# Designing a minibinder against a Tox-ART-HYD1 protein

The target is a Tox-ART-HYD1 domain-containing protein from Caenogastropoda.

Target sequence: MWNSFAFSYVDFYHYTSERAIDAIIESGYINESQSGGPDAFYGTGVYGTSLPPSSGKRQIANNNWKEGWRRREKAGRVDYVIKLRIPSSRVKEVRTSNHQLYLHQGRIRLDDYPWEVLEV

Starting binder sequence: MSEVERRAEERQRKFRQAGASQRRALLRGLQRKLAELEASGPGDPEARAARRRELEAEHREALERMRRYLERKLRQIQEEAEEELR

The two are predicted to dock like this:
Amino acid sequence: MWNSFAFSYVDFYHYTSERAIDAIIESGYINESQSGGPDAFYGTGVYGTSLPPSSGKRQIANNNWKEGWRRREKAGRVDYVIKLRIPSSRVKEVRTSNHQLYLHQGRIRLDDYPWEVLEV
Amino acid sequence: MSEVERRAEERQRKFRQAGASQRRALLRGLQRKLAELEASGPGDPEARAARRRELEAEHREALERMRRYLERKLRQIQEEAEEELR
């Protein structure tokens, strides 16, 4: 016997700068952060969070980076967000006492998901 | 047409294409949410109607935000190209 399974979705918020948003829209992809780089503490993938823009820039930056989050906020790295609805099976959640992150393995193709751009 | 102008037109085309794709995805998302609302069990008809209006309003607001964002970007691309040609 088979079952119909309801898919669950997460609101995946990818925060970045205005210039990076432009590049993402022009390419149609959000590229992975590579393991060993400054933005990929939990491995290679596209990083996001469940924190919506109403959380405020400081809270979002502090959540998204272990070190240098004030510098990244000041540099505009949380000024814009692409919000996507992504099936929960496509993301890994990483939750610590100080962080809530989603990790999508593989670049994200915008055409695959409902998405919108928001200013923070 | 100059190389600067050609690149600007290509960038604008990509933003328009992305906007069209996003609008289709948002509409499919709204249709799914409305279908789920219709399939929910019996409940307060007024509450269900209010939820439908809320979903439709959220959809319209998302479309308007993206329209304003896209319009701003298309203008920015044009202005940057004009500056580069000076």

All structures and outcomes below are computed, not measured, and remain unverified predictions.

## Mutant 1

Lys33→Gln ranks far higher than the starting design and becomes the incumbent. Lys33, in the binder's first helix, has no steady target contact, and the glutamine only grazes target Arg85. Removing a positive charge near that arginine may relieve repulsion. Elsewhere, binder Arg11 gains a salt bridge to target Asp22, while binder Arg28 and Arg32 gain hydrogen bonds to the target's Asp111 backbone and Tyr9, respectively. Binder Ala18 loses its packing on target Trp115.

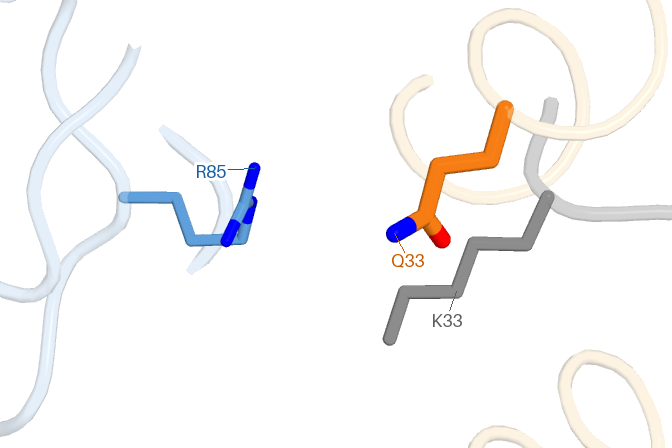
Lys33→Gln beside target Arg85, with the old side chain gray, the new one orange and target residues blue. The close-ups each come from a single predicted structure, whose polar contacts are dashed; the text counts only contacts that most of the models share.

## Mutant 2

With Tyr69→Arg, predicted affinity falls sharply. Tyr69, in the second helix, packs on target Val117. The arginine instead forms salt bridges with target Glu18 and Asp22 and a hydrogen bond with Tyr80. The pose shifts, and the bonds just gained by binder Arg11, Arg28 and Arg32 disappear. The new charge pairs apparently cannot compensate for losing an aromatic ring on a hydrophobic surface.

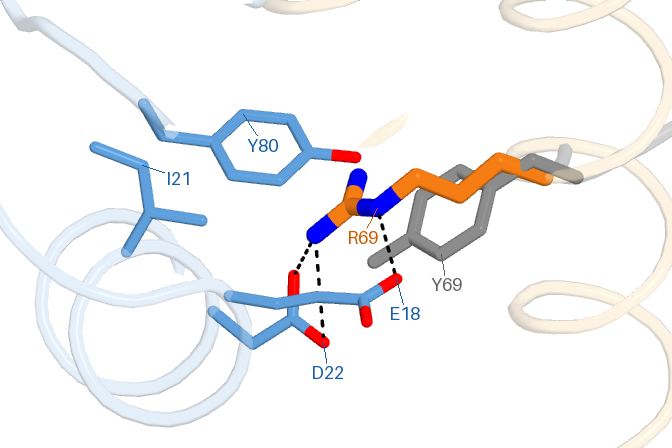
Tyr69→Arg near target Glu18, Asp22 and Tyr80, with the old binder laid onto the new pose.

## Mutant 3

Tyr69→Gln scores below the incumbent. The glutamine hydrogen-bonds to the backbone of target Val117 in place of the ring's packing. Binder Met66 moves its contact from target Trp115 to Glu116, and binder Arg28 loses its hydrogen bond. Since a neutral polar side chain also does worse here, the nonpolar ring is probably what matters.

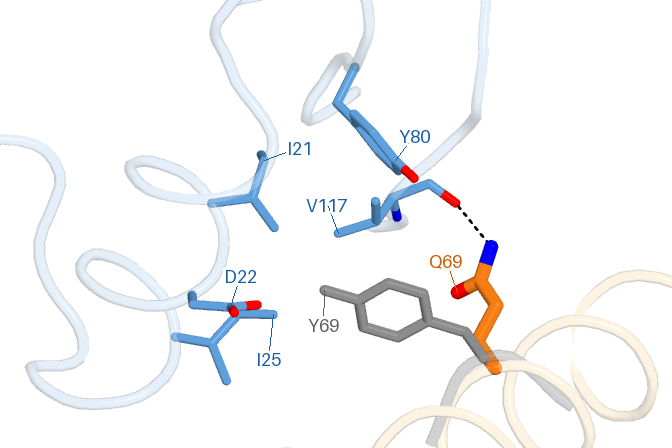
Tyr69→Gln among target Ile25, Tyr80 and Val117.

## Mutant 4

Glu36→Ser + Ser40→Glu + Lys73→Tyr ranks far lower, and the model cannot place the binder with confidence. Neither Glu36 in the first helix nor Ser40 in the following loop has a steady target contact in the incumbent. Lys73, in the second helix, forms salt bridges with target Glu18 and Asp22, which tyrosine cannot do. That loss is the likeliest cause, although it is not tested alone.

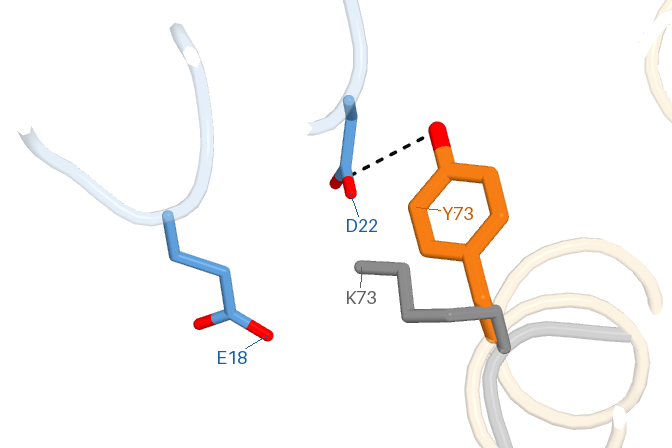
Lys73→Tyr with target Glu18 and Asp22.

## Mutant 5

Predicted binding is greatly reduced by Lys14→His + Gln22→Ile + Lys73→Arg, which leaves no reliable docked arrangement. In the incumbent, Lys14 rests against target Glu26, and Gln22 packs on target Trp115 while hydrogen-bonding to its backbone. Arginine keeps the charge at 73, whereas isoleucine has no side-chain group for that hydrogen bond. The edit at 22 is therefore a suspect, but the effects cannot be separated.

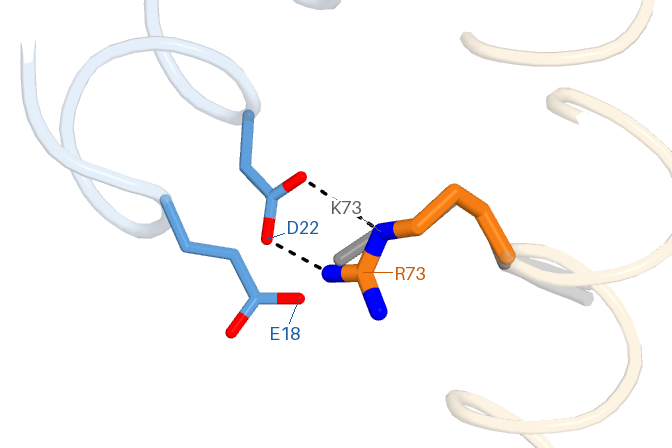
Lys73→Arg with target Glu18 and Asp22.

## Mutant 6

Leu55→Tyr + Tyr69→Arg scores far below the incumbent. Position 55, in the second helix, has no steady target contact with either residue. Arg69 this time keeps the packing on target Val117 and pairs with Asp22. However, binder Arg11 loses its own salt bridge to Asp22, and binder Lys14 and Met66 lose their packing on target Glu26 and Trp115, respectively. As in mutant 2, arginine seems a poor substitute for the ring, even when it reaches the valine.

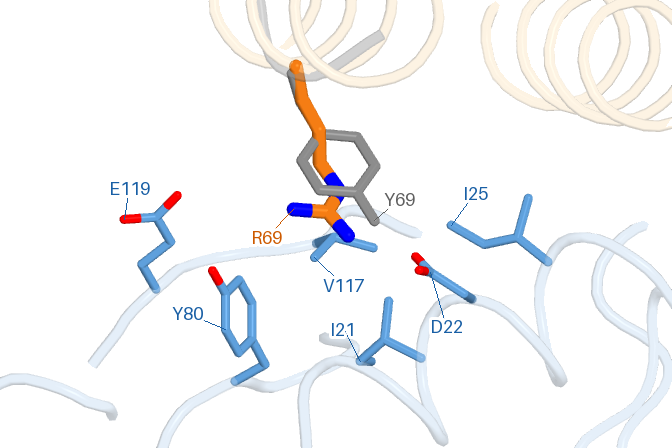
Tyr69→Arg among target Asp22, Ile25 and Val117.

## Mutant 7

For Gln22→Lys + Gln33→Ala, predicted affinity falls steeply and the binder's placement is uncertain. Gln33 only brushes target Arg85, whereas Gln22 holds Trp115 through packing and a backbone hydrogen bond. Both mutants that replace Gln22 lose a dependable pose, which suggests that its amide is important, though each carries other edits.

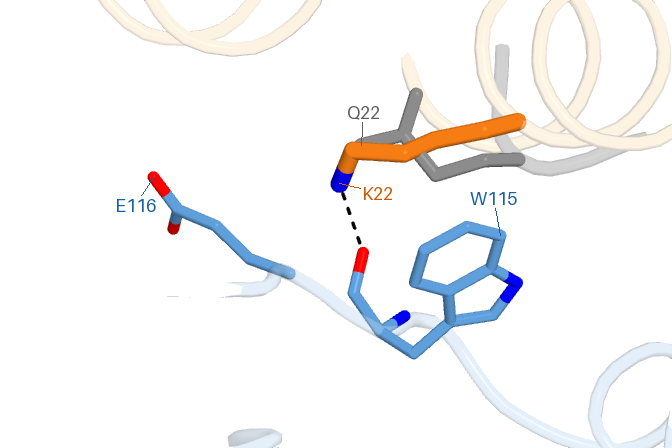
Gln22→Lys beside target Trp115 and Glu116.

## Mutant 8

Ala18→Tyr + Arg32→Trp ranks far lower. Ala18, in the first helix, lies just within reach of target Ile25 and Trp115. The tyrosine packs on target Ile25, Glu26 and Gly28 and hydrogen-bonds to the backbone of the first two. Trp32 packs on target Tyr9 and Pro114 but lacks the arginine's hydrogen bond to Tyr9, and binder Met66 leaves Trp115. The bulky rings may disturb the fit of the helices, but the contacts do not clearly explain so large a drop.

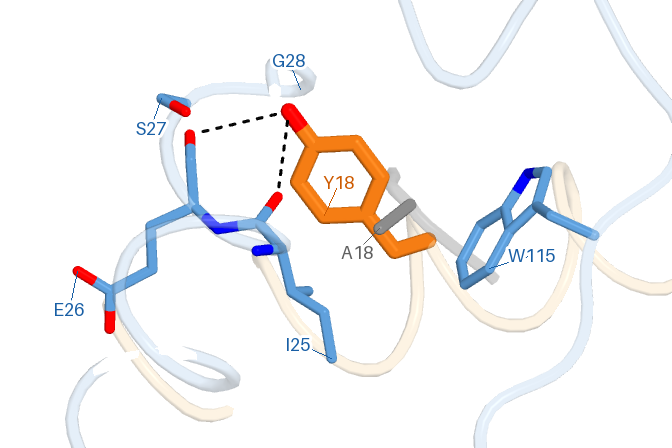
Ala18→Tyr near target Ile25, Glu26, Gly28 and Trp115.

## Mutant 9

Ala25→Glu reduces predicted binding. Ala25, in the first helix, makes only marginal contact with target Tyr113, Pro114 and Trp115. Glutamate reaches far enough to pack on Asp111 and Tyr113, but brings a negative charge close to the aspartate, which probably outweighs the added contact. Binder Ala18 regains its packing on Trp115, while binder Arg28 loses its hydrogen bond to the Asp111 backbone.

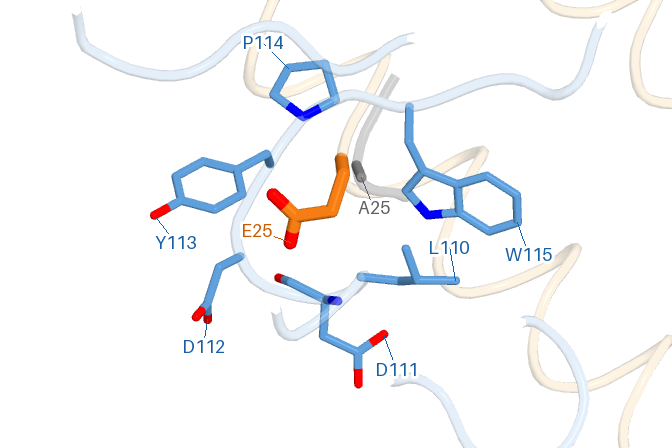
Ala25→Glu near target Asp111, Tyr113, Pro114 and Trp115.

## Mutant 10

The incumbent also outranks Phe15→Tyr. Phe15, in the first helix, packs across target Asp22, Ile25 and Glu26. Tyrosine keeps the latter two contacts and meets Asp22 through a hydrogen bond instead. That bond may not repay the cost of removing water from the hydroxyl and carboxylate, or the longer side chain may fit less well.

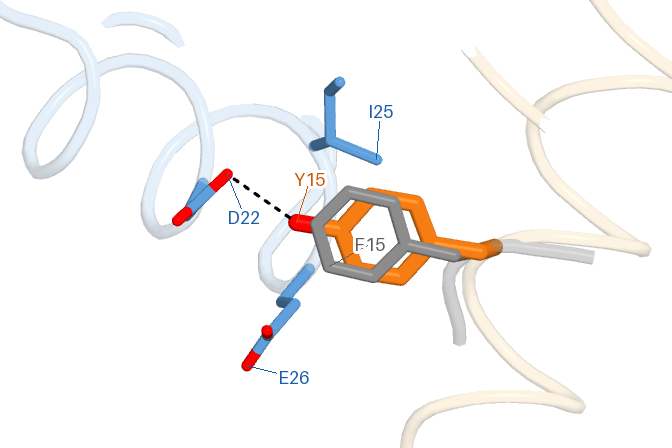
Phe15→Tyr against target Asp22, Ile25 and Glu26.

## Mutant 11

Phe15→His + Ala25→Leu ranks higher and becomes the incumbent. The smaller histidine ring gives up target Asp22 but still packs on Ile25 and Glu26, and it adds a hydrogen bond to Glu26. Leu25 packs on target Asp111 and Tyr113, as glutamate does in mutant 9, but without the charge. Here too binder Ala18 regains Trp115 and binder Arg28 loses its hydrogen bond, so that bond appears dispensable. Either edit, or both, could account for the gain.

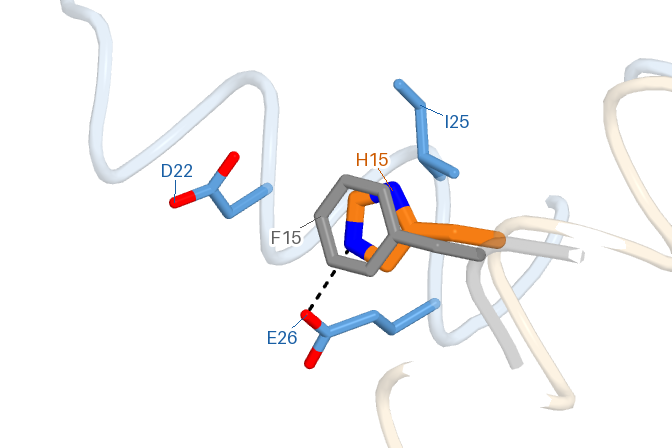
Phe15→His against target Asp22, Ile25 and Glu26.

## Mutant 12

Predicted affinity falls with Leu25→Ile + Ala62→Gln + Lys73→Arg. Ile25 keeps the leucine's contacts and adds target Pro114. In the second helix, Gln62 hydrogen-bonds to target Glu116, which alanine hardly reaches, and Arg73 preserves the salt bridges to Glu18 and Asp22. The losses lie elsewhere: binder Arg32 leaves target Tyr9, and binder Arg65 leaves Leu118. Edits that each look reasonable locally may together unsettle other parts of the interface.

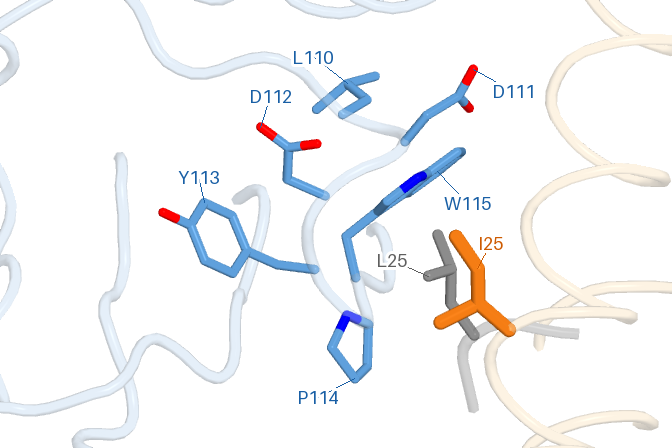
Leu25→Ile near target Asp111, Tyr113 and Pro114.

## Mutant 13

His15→Tyr + Leu25→Gly + Ala62→Leu scores far below the incumbent. Tyr15 trades the hydrogen bond to target Glu26 for one to Asp22, the arrangement seen in mutant 10. Gly25 loses the packing on target Asp111 and Tyr113, and glycine also tends to destabilize helices. Leu62 does pack on target Glu116, but binder Arg11 loses Asp22 and binder Arg65 loses Leu118. The edits at 15 and 25 are both plausible causes.

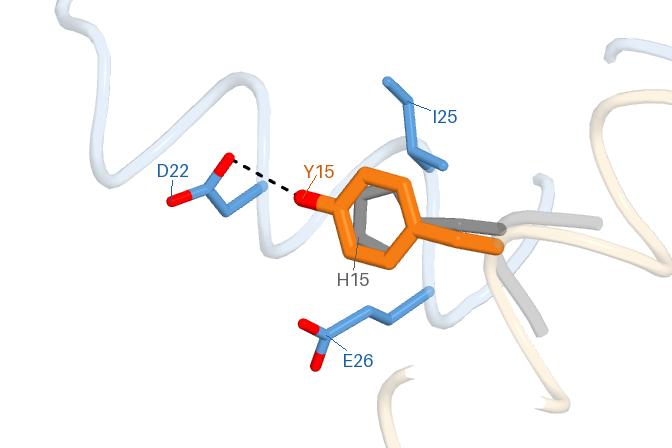
His15→Tyr against target Asp22, Ile25 and Glu26.

## Mutant 14

Ala62→Arg + Lys73→Tyr greatly reduces predicted binding, and no trustworthy pose emerges. Arginine at 62 might pair with nearby target Glu116, but tyrosine at 73 cannot maintain the salt bridges to Glu18 and Asp22. Tyr73 is the edit shared with mutant 4, which strengthens the case for a positive charge here without proving it.

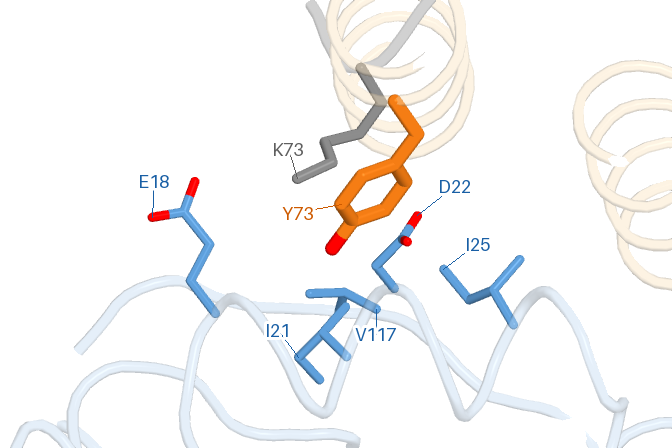
Lys73→Tyr near target Glu18, Ile21 and Asp22.

## Mutant 15

Predicted affinity rises with Gly29→Leu + Ala35→Glu + Ala62→Val, and this mutant becomes the incumbent. Gly29, in the first helix, scarcely meets target Pro114, whereas leucine packs on both Pro114 and Arg85 and is a better helix former. Val62 packs on target Glu116, and position 35 has no steady target contact before or after. Binder Leu25 now also reaches Pro114, and binder Lys73 packs on Asp22, although binder Arg11 loses its salt bridge there. Filling the gaps at 29 and 62 with nonpolar side chains is the likely benefit, but their shares are unknown.

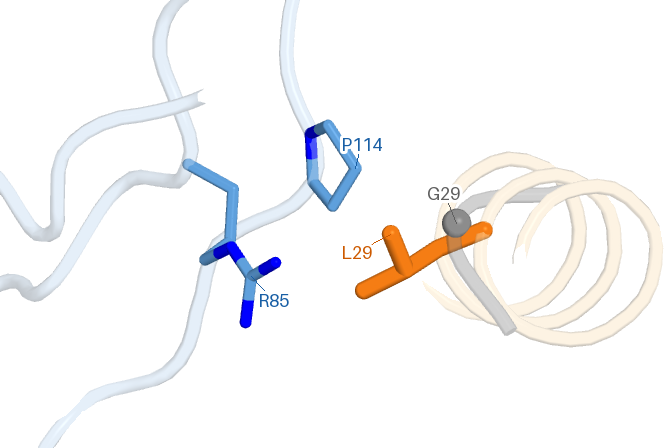
Gly29→Leu beside target Arg85 and Pro114.

## Mutant 16

Leu29→Phe + Arg32→Phe + Tyr69→Phe leaves predicted binding essentially unchanged, so the incumbent stays. Phe29 keeps the leucine's contacts and adds target Tyr9. Phe32 packs on target Phe5 and Tyr9, where the arginine had only glancing contact with Tyr9 and Pro114, while binder Leu25 loses Pro114. Phe69 covers target Ile25 as well as Val117. This suggests that the ring at 69 matters more than its hydroxyl, although the edits could be offsetting one another.

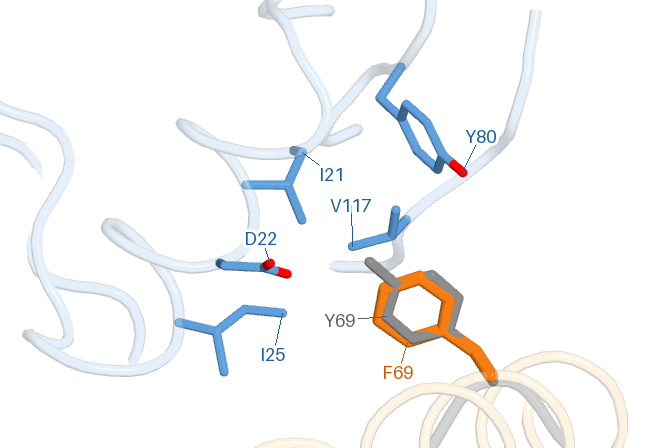
Tyr69→Phe among target Ile25, Tyr80 and Val117.

## Mutant 17

His15→Phe + Val62→Ala, which restores two starting residues, ranks lower. Phe15 recovers its packing on target Asp22 but cannot hydrogen-bond to Glu26, and Ala62 has no steady target contact. Binder Met66 also loses its packing on target Glu116 and Val117, and binder Lys73 no longer packs on Asp22. His15 and Val62 are thus favored as a pair, though this mutant cannot tell them apart.

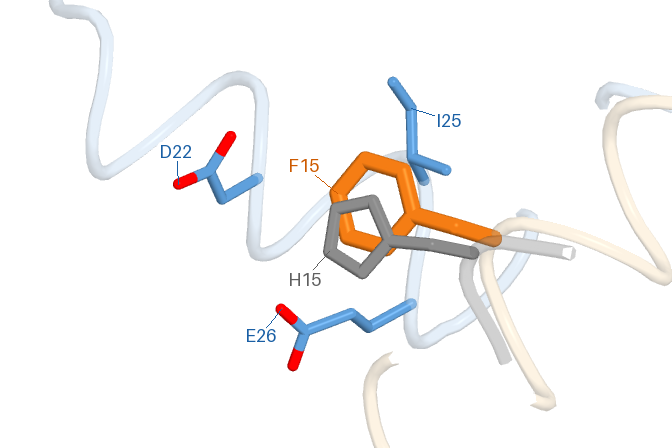
His15→Phe against target Asp22, Ile25 and Glu26.

## What the predictions favor

The best design is mutant 15, which ranks far higher than the start and has a confidently predicted interface. It carries Phe15→His + Ala25→Leu + Gly29→Leu + Lys33→Gln + Ala35→Glu + Ala62→Val.

Final binder sequence: MSEVERRAEERQRKHRQAGASQRRLLLRLLQRQLEELEASGPGDPEARAARRRELEAEHREVLERMRRYLERKLRQIQEEAEEELR

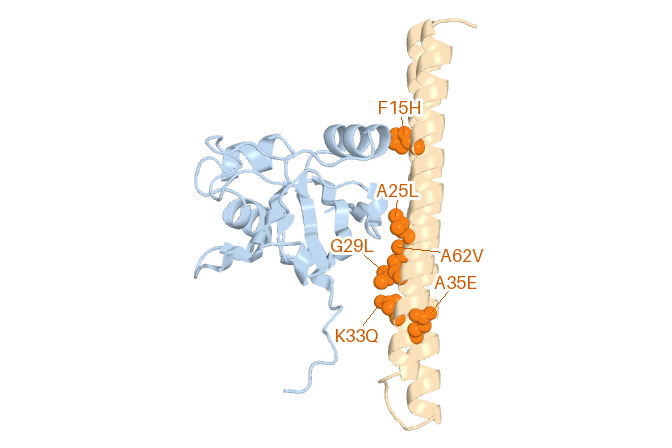
The final complex, with the target pale blue, the binder pale orange and side chains that differ from the start as orange spheres.

Along the target's acidic helix, the predictions favor well-placed positive charges and hydrogen-bond donors. Binder Lys73 pairs with target Glu18 and Asp22, and binder Arg72 with Glu18. Binder Arg11, Lys14 and His15 gather around target Glu26, with the compact histidine ring also covering Ile25.

Along the target stretch from Asp111 to Val117, they favor nonpolar packing supported by polar anchors. On the binder, this means leucine at 25, leucine or possibly phenylalanine at 29, valine at 62, methionine at 66 and an aromatic ring at 69. The anchors are binder Ser21 to target Asp111, Gln22 to the Trp115 backbone, and Arg65 to Glu116. Near target Arg85, glutamine is strongly preferred to lysine at binder position 33.

Single edits argue against arginine or glutamine at binder position 69, glutamate at 25 and tyrosine at 15. Combined edits suggest, less firmly, avoiding replacement of Gln22, tyrosine at 73, glycine at 25, and tyrosine at 18 together with tryptophan at 32.